Researcher: The target is a DUF2249 domain-containing protein from Sulfurovum sp.

Target sequence: MIKIPLDARELEHPIPLQLAIGYLQKMSQEEYLYMLHRKRPVPLIELAKEKGFICLVEKDKQEVWHILISKNQEINLEELMDV

Starting nanobody, numbered sequentially along the chain: QVQLVESGGGLVQAGGSLRLSCAASGSIDNMLFMGWYRQAPGKQRELVAAIIGRRSIYYADSVKGRFTLSRDNAKNTVYLQMNSLKPEDTAVYYCNVILDGNYWGQGTQVTVSS

The predicted pose of the binder on its target:
Amino acid sequence: MIKIPLDARELEHPIPLQLAIGYLQKMSQEEYLYMLHRKRPVPLIELAKEKGFICLVEKDKQEVWHILISKNQEINLEELMDV
Amino acid sequence: QVQLVESGGGLVQAGGSLRLSCAASGSIDNMLFMGWYRQAPGKQRELVAAIIGRRSIYYADSVKGRFTLSRDNAKNTVYLQMNSLKPEDTAVYYCNVILDGNYWGQGTQVTVSS
């Protein structure tokens, strides 16, 4: 699996959403998005689930949100999570 | 492959209203994103309002309570109702759709006079 990193902790709304949507539109079965954010990105998570992507969302001890999104139903996102 | 046709821009006095339309030439049933951006002279383009997927709607803080986004699924058209307009709303407004590609309209001018 190929990681697409997106660190959005210093980005202003709506830039993180715009970038993530662009990645979802283009990503392959061998890729997954790994996003870091200061807030839980509810619209993105809902869009991903609506379009049949798998998602894993966790908040770490530093209050940073980790969002993993893939279109590959056969992978285990928990194994790719750093939290 | 998808063409977007914007309409409804113009000149209006402060406190007035305008309704923008964005009609898509093809099916947008599987869209990821549809919405309105605006760009004033000398400023960066900003997202004003958007539909994300089927259910999520976003508004910029500067327009919340004044602008309303709606969608006519049968016509593949998105509307932006703009009420209580201010001179700072003066900009070119662009329709954007993300589907199998990233599509933009040509823009429609909105001018709000004091």

Modeller: All structures and outcomes here are computed predictions, with no binding measured.

Researcher: The first round makes L32N in CDR1 and R54G in CDR2. Binder Leu32 packs against target Ile21, Gln25, Leu47 and Lys51, while Arg54 meets target Glu50 through packing, a salt bridge and a backbone hydrogen bond. What happens?

Modeller: The pair is predicted to impair binding, so the starting design remains the incumbent. The variant has no reliable pose. Losing hydrophobic packing and a charge pair together may be responsible.

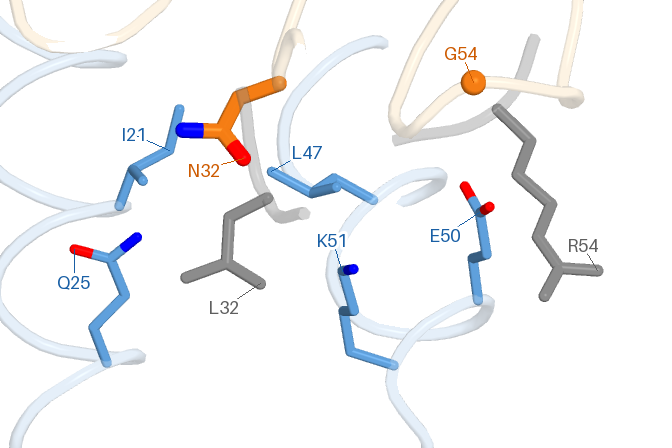
L32N and R54G near target Ile21, Leu47, Glu50 and Lys51, with old side chains gray, new ones orange and target residues blue. Each close-up shows one of several predicted models, with close polar atoms joined by dashes; a bond that most other predictions lack is treated as absent in the text.

Researcher: What about L99A in CDR3, where the leucine only grazes target Gln25?

Modeller: That is a large predicted gain, and it becomes the incumbent. Ala99 also just grazes Gln25, but binder Leu47, Ile52 and Tyr58 pick up packing on target Gln18, Ile21 and Pro14, respectively. Arg54 no longer sits near the like-charged target Lys51. Trimming an idle side chain may let the nanobody settle more closely.

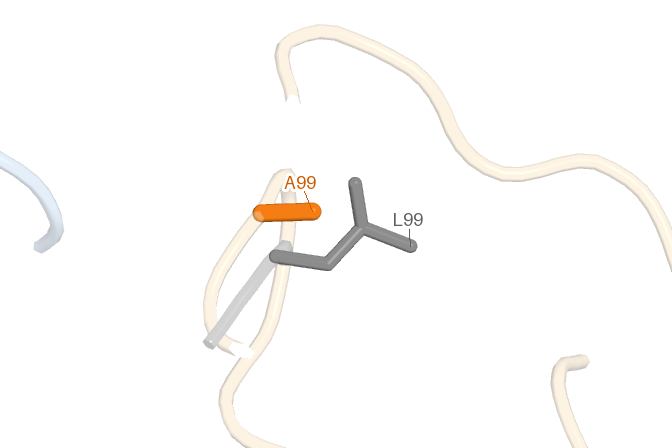
L99A, with no target residue close enough to be drawn.

Researcher: Next come F33V in CDR1 and A99V. Phe33 rests on target Ile21, and Ala99 is at the edge of Gln25.

Modeller: This is expected to be a much weaker binder, and Ala99 stays. No dependable pose emerges. Valine has less reach than phenylalanine and more bulk than alanine, and either could matter.

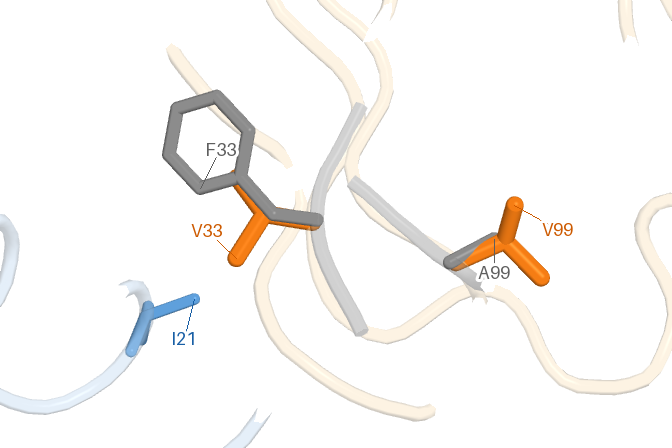
F33V and A99V laid onto the earlier pose, with target Ile21.

Researcher: And D100L with G101S, both in CDR3? Asp100 has a backbone hydrogen bond to target Gln25, which Gly101 hardly contacts.

Modeller: They are predicted to diminish binding and are dropped. Leu100 only skims Gln25, and the backbone hydrogen bond passes to Ser101. The loop may shift into a less favorable arrangement.

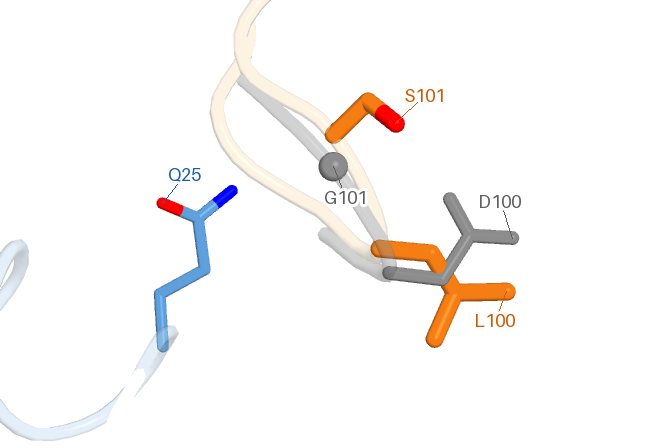
D100L and G101S beside target Gln25.

Researcher: In CDR2, Arg55 forms a salt bridge with target Glu46, and Tyr58 packs on target His13 and Pro14. How do R55L and Y58R fare?

Modeller: They bring a large predicted loss, so the incumbent holds. The binding mode becomes uncertain. Leucine cannot pair with glutamate, and arginine may be a poor neighbor for histidine.

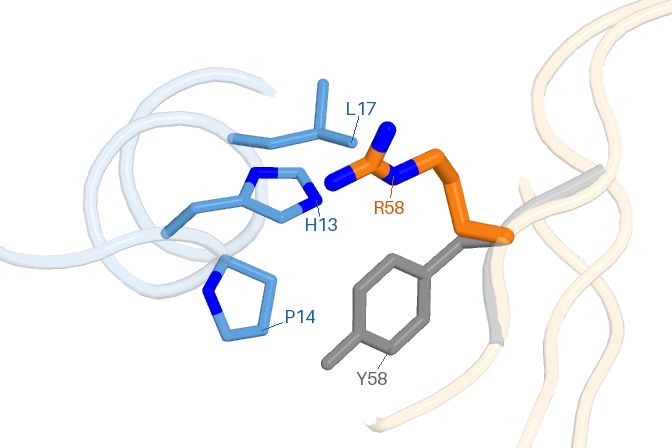
Y58R laid onto the earlier pose, near target His13, Pro14 and Leu17.

Researcher: Consider F33Y with G53N. Phe33 lies against target Ile21, and Gly53 in CDR2 brushes target Leu47 and Glu50.

Modeller: Binding is predicted to be sharply impaired, and neither is kept. The nanobody cannot be placed with confidence. Gly53 lies close to a target helix, perhaps leaving no room for a side chain, though tyrosine's added hydroxyl could also be at fault.

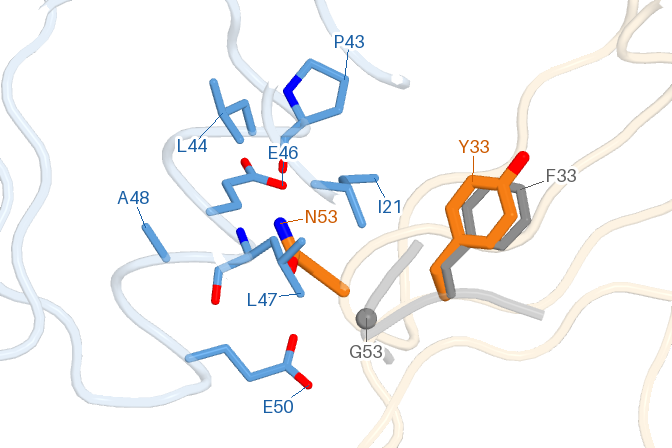
G53N and F33Y laid onto the earlier pose, near target Ile21, Glu46, Leu47 and Glu50.

Researcher: What if F33V is paired with R54L? These residues contact target Ile21 and Glu50, respectively.

Modeller: The result is expected to be a far weaker binder and is set aside. Its pose is unresolved. Leucine cannot form Arg54's salt bridge, and valine offers less packing surface than the ring, so both are suspects.

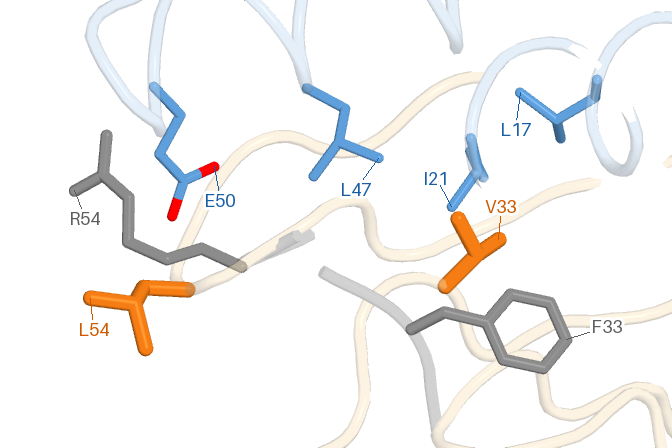
R54L and F33V near target Leu17, Ile21, Leu47 and Glu50.

Researcher: Then I52L and R54Q. Ile52 in CDR2 packs on target Leu17, Ile21 and Leu47, and Arg54 pairs with target Glu50.

Modeller: The predicted loss is large, leaving the incumbent in place. No convincing complex forms. Glutamine can hydrogen bond but has no charge, and leucine's different branching may fit the hydrophobic patch less well.

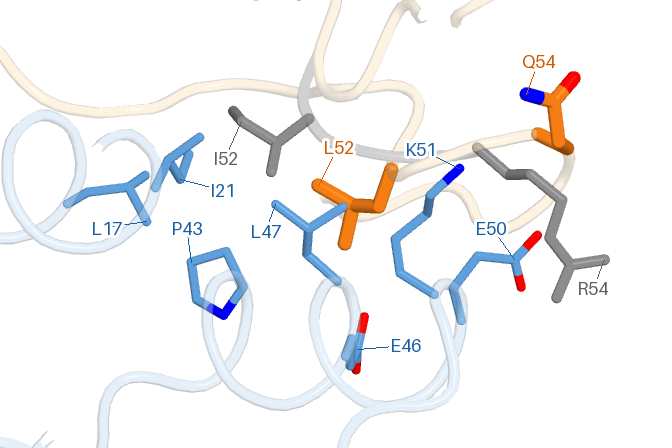
I52L and R54Q near target Leu17, Ile21, Leu47 and Glu50.

Researcher: How about G53E and R54L? Gly53 sits lightly against target Leu47 and Glu50, next to Arg54's salt bridge.

Modeller: Together they are predicted to diminish binding greatly and are discarded. There is no trustworthy pose, but removing a positive charge and adding a negative one near target Glu46 and Glu50 plausibly causes repulsion.

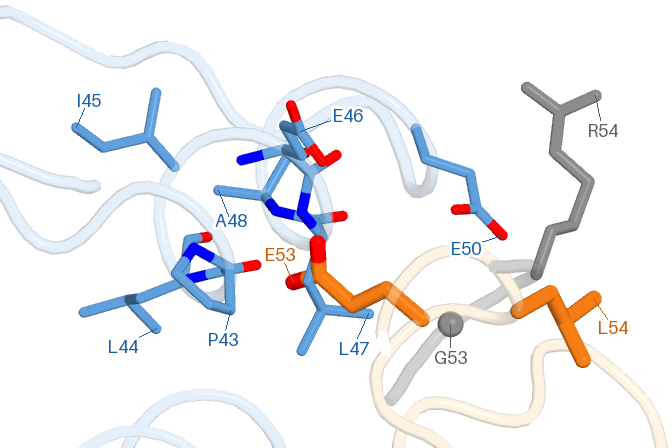
G53E and R54L laid onto the earlier pose, near target Glu46, Leu47 and Glu50.

Researcher: R54L and R55Y replace the arginines that pair with target Glu50 and Glu46. What is the outcome?

Modeller: A much weaker binder is expected, so both arginines stay. Placement is again uncertain. Neither replacement is charged, which probably leaves the acidic side of that helix without partners.

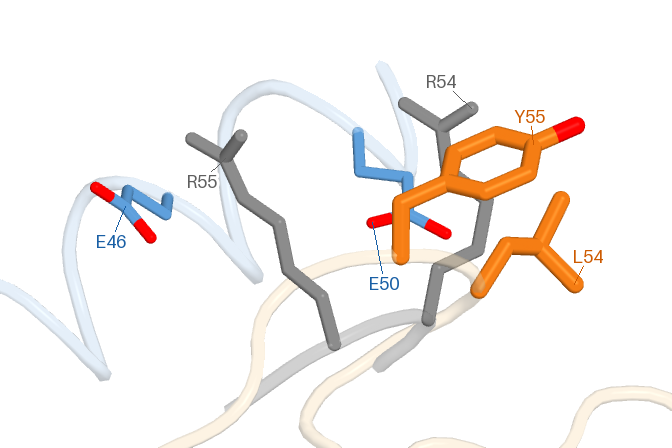
R54L and R55Y near target Glu46 and Glu50.

Researcher: What does D100G do alone, given Asp100's backbone hydrogen bond to target Gln25?

Modeller: It is predicted to impair binding severely and is rejected. No firm pose remains. Glycine can still make backbone hydrogen bonds, so that contact does not explain the result. Aspartate may help shape CDR3 in a way that glycine, and perhaps leucine, cannot.

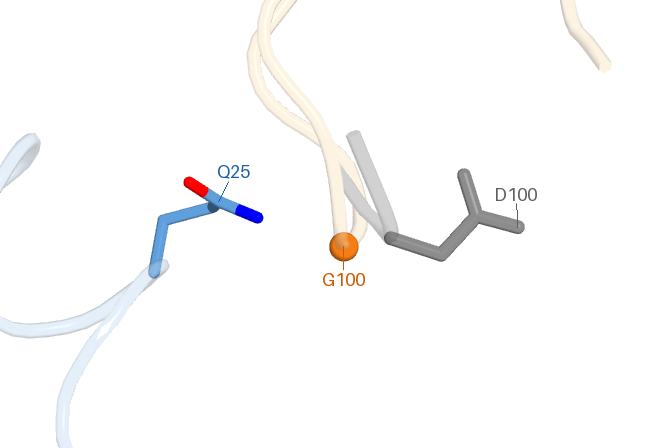
D100G laid onto the earlier pose, beside target Gln25.

Researcher: Now F33I and R54S, again at the residues touching target Ile21 and Glu50.

Modeller: Here the predicted loss is large, and the incumbent stands. The pose is unreliable. Isoleucine is hydrophobic but lacks the flat ring, and serine is short and uncharged. Their separate effects are unknown.

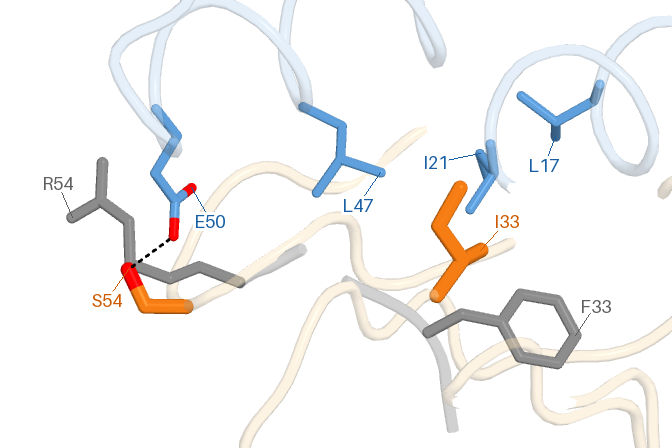
F33I and R54S near target Leu17, Ile21, Leu47 and Glu50.

Researcher: What of G53S and S56P in CDR2? Gly53 skims target Leu47 and Glu50, and Ser56 skims target Pro43 and Glu46.

Modeller: This variant is expected to be a far weaker binder and goes no further. It has no settled pose. With so little contact to lose, the cause may be loop shape, since removing glycine and adding proline both restrict the backbone.

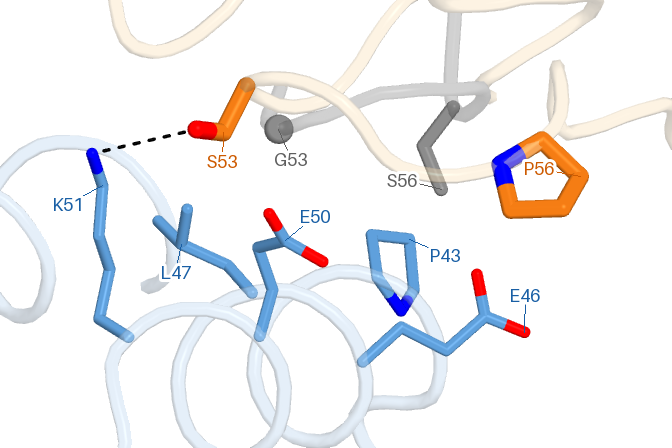
G53S and S56P near target Pro43, Glu46, Leu47 and Glu50.

Researcher: Take L32T with A99S. Leu32 sits among target Ile21, Gln25, Leu47 and Lys51, while Ala99 scarcely reaches Gln25.

Modeller: They are predicted to diminish binding heavily, so neither is adopted. The complex is poorly defined. Threonine, like asparagine earlier, may be too small and polar for position 32, although Ser99 could contribute.

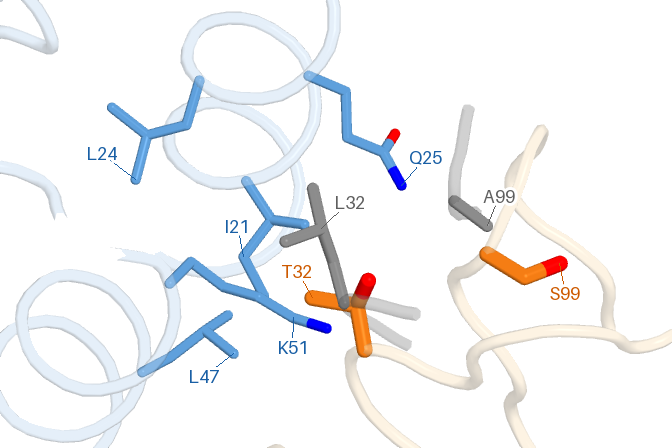
L32T and A99S near target Ile21, Leu24, Gln25, Leu47 and Lys51.

Researcher: And L32W with S56F? Leu32 has those same neighbors, and Ser56 makes only glancing contact with target Pro43 and Glu46.

Modeller: This pair is predicted to boost binding and becomes the incumbent. Trp32 keeps leucine's contacts and adds target Leu24 and Phe53, while Phe56 packs on Pro43. Binder Phe33 and Ile52 leave target Ile21 and gain Leu17 and Pro43, respectively. Binder Leu47 loses target Gln18, and Asn30 gains a hydrogen bond to target Lys51. Both aromatic side chains probably cover more hydrophobic surface, so neither gets sole credit.

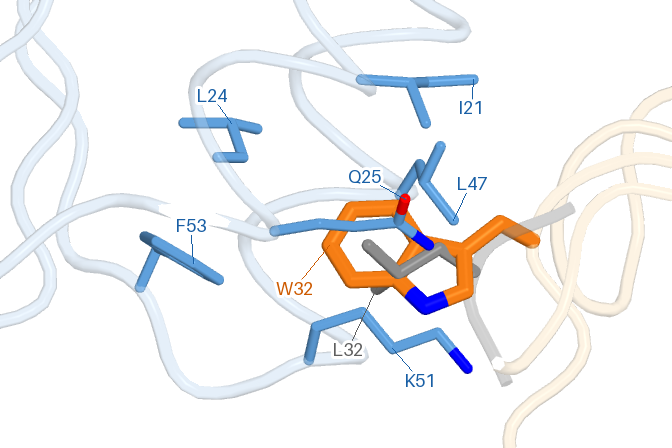
L32W among target Ile21, Leu24, Gln25, Leu47, Lys51 and Phe53.

Researcher: From there, what about I52D and G53Y? Ile52 now packs on target Leu17, Pro43 and Leu47, and Gly53 brushes target Leu47 and Glu50.

Modeller: A large loss is predicted, and the incumbent is unchanged. No credible pose appears. Aspartate would put a charge against a hydrophobic patch, and tyrosine probably crowds the helix.

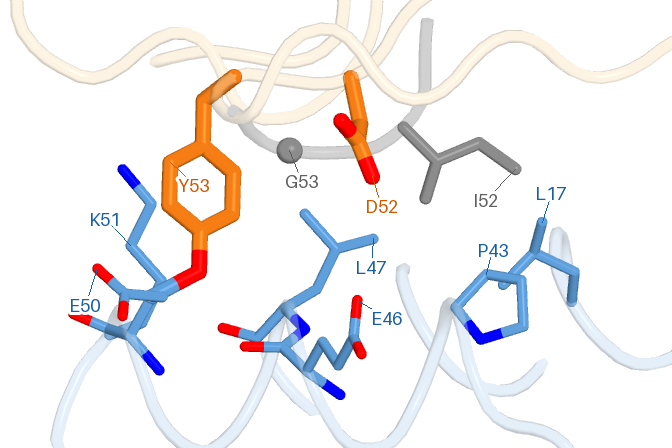
G53Y and I52D near target Leu17, Pro43, Leu47 and Glu50.

Researcher: Next are R55K and Y58E. In the incumbent, Arg55 only grazes target Glu50, and Tyr58 packs on target His13.

Modeller: They are predicted to improve binding, and both are carried forward. Lys55 forms a salt bridge with target Glu46, Glu58 hydrogen bonds to His13, and Asn30 regains a backbone hydrogen bond to target Lys51. Each new side chain seems to find a complementary polar partner, though their shares cannot be separated.

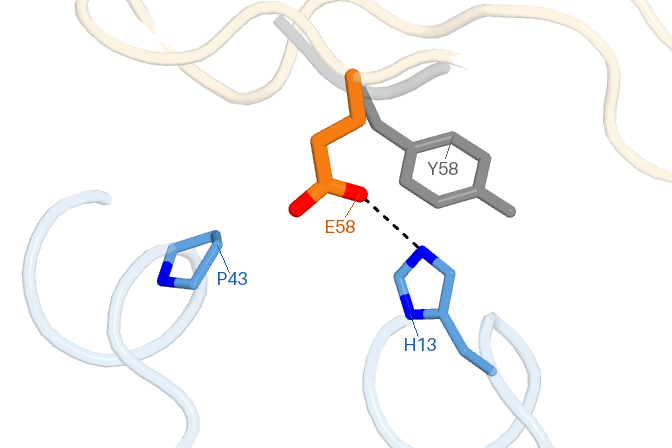
Y58E near target His13 and Pro43.

Researcher: How do E58R and N96K compare? Glu58 hydrogen bonds to target His13, and Asn96 in CDR3 has no consistent target contact.

Modeller: They are expected to make a much weaker binder and are not retained. Arg58 merely brushes target Pro43, and Lys96 brushes target Gln18. Binder Leu47 gains packing on His13, but Asn30 loses its backbone hydrogen bond. Giving up the glutamate's bond for two positive charges without clear partners may explain it.

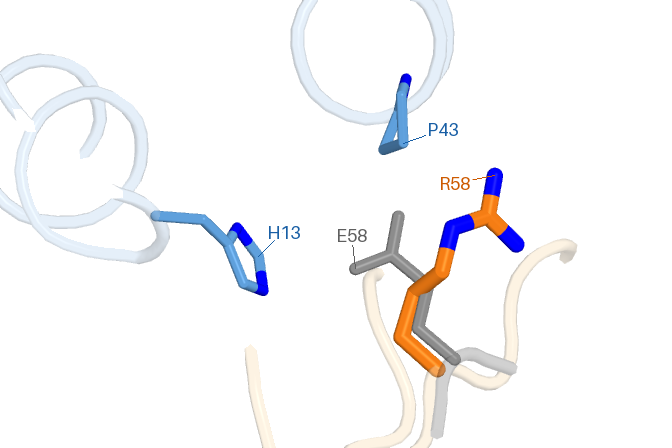
E58R near target His13 and Pro43.

Researcher: What about I52F and E58D? Ile52 contacts target Leu17, Pro43 and Leu47, and Glu58 bonds to target His13.

Modeller: That is a predicted loss, so the incumbent stays. Phe52 keeps the same partners, but Asp58 packs on Pro43 and misses His13, perhaps because it is shorter. Binder Phe33, Tyr37 and Gln44 gain packing on target Ile21, His13 and Glu12, respectively. However, the hydrogen bonds from Tyr37 to target Gln18 and Asn30 to target Lys51 disappear, as does binder Leu47's packing on target Pro14. Either substitution could drive this shift.

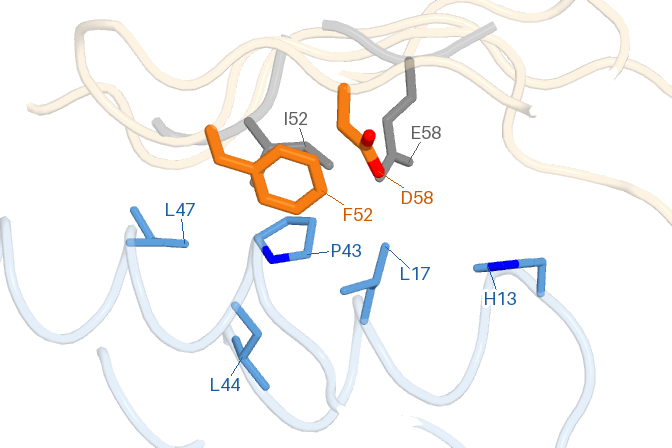
I52F and E58D near target His13, Leu17, Pro43 and Leu47.

Researcher: Which design is best overall?

Modeller: The one carrying L32W, R55K, S56F, Y58E and L99A. It has a confidently modelled interface and is expected to be a much stronger binder than the start.

Its sequence: QVQLVESGGGLVQAGGSLRLSCAASGSIDNMWFMGWYRQAPGKQRELVAAIIGRKFIEYADSVKGRFTLSRDNAKNTVYLQMNSLKPEDTAVYYCNVIADGNYWGQGTQVTVSS

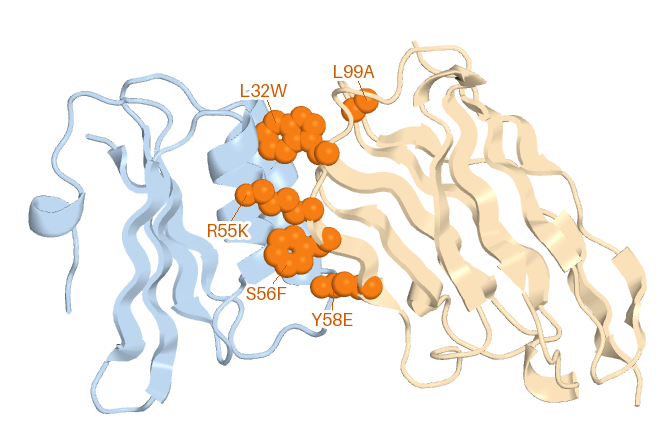
The whole final complex, with the target pale blue, the binder pale orange and side chains that differ from the start as orange spheres.

Researcher: What does this target want from a binder?

Modeller: The predictions favor hydrophobic cover for its helices. Binder Trp32 spans target Ile21, Leu24, Gln25, Leu47, Lys51 and Phe53. Phe33 and Ile52 cover target Leu17, with Ile52 also reaching Pro43 and Leu47, while Phe56 lies on target Val42, Pro43 and Glu46.

Around that core, they favor positive side chains at binder positions 54 and 55, facing target Glu50 and Glu46, and glutamate at 58 for target His13. Framework Tyr37 and Leu47 pack on target Pro14, and Tyr37 hydrogen bonds to target Gln18. Asn30 and Ala99 make backbone hydrogen bonds with target Lys51 and Gln25. Position 99 does best with a small alanine, and Asp100 is worth keeping.

The predictions disfavor glycine at 100, small polar residues at 32, replacing Phe33, Ile52 or Gly53, removing the charge at 54 or 55, and arginine or aspartate at 58. Only L99A and D100G appear alone, so the other preferences are inferred from paired substitutions.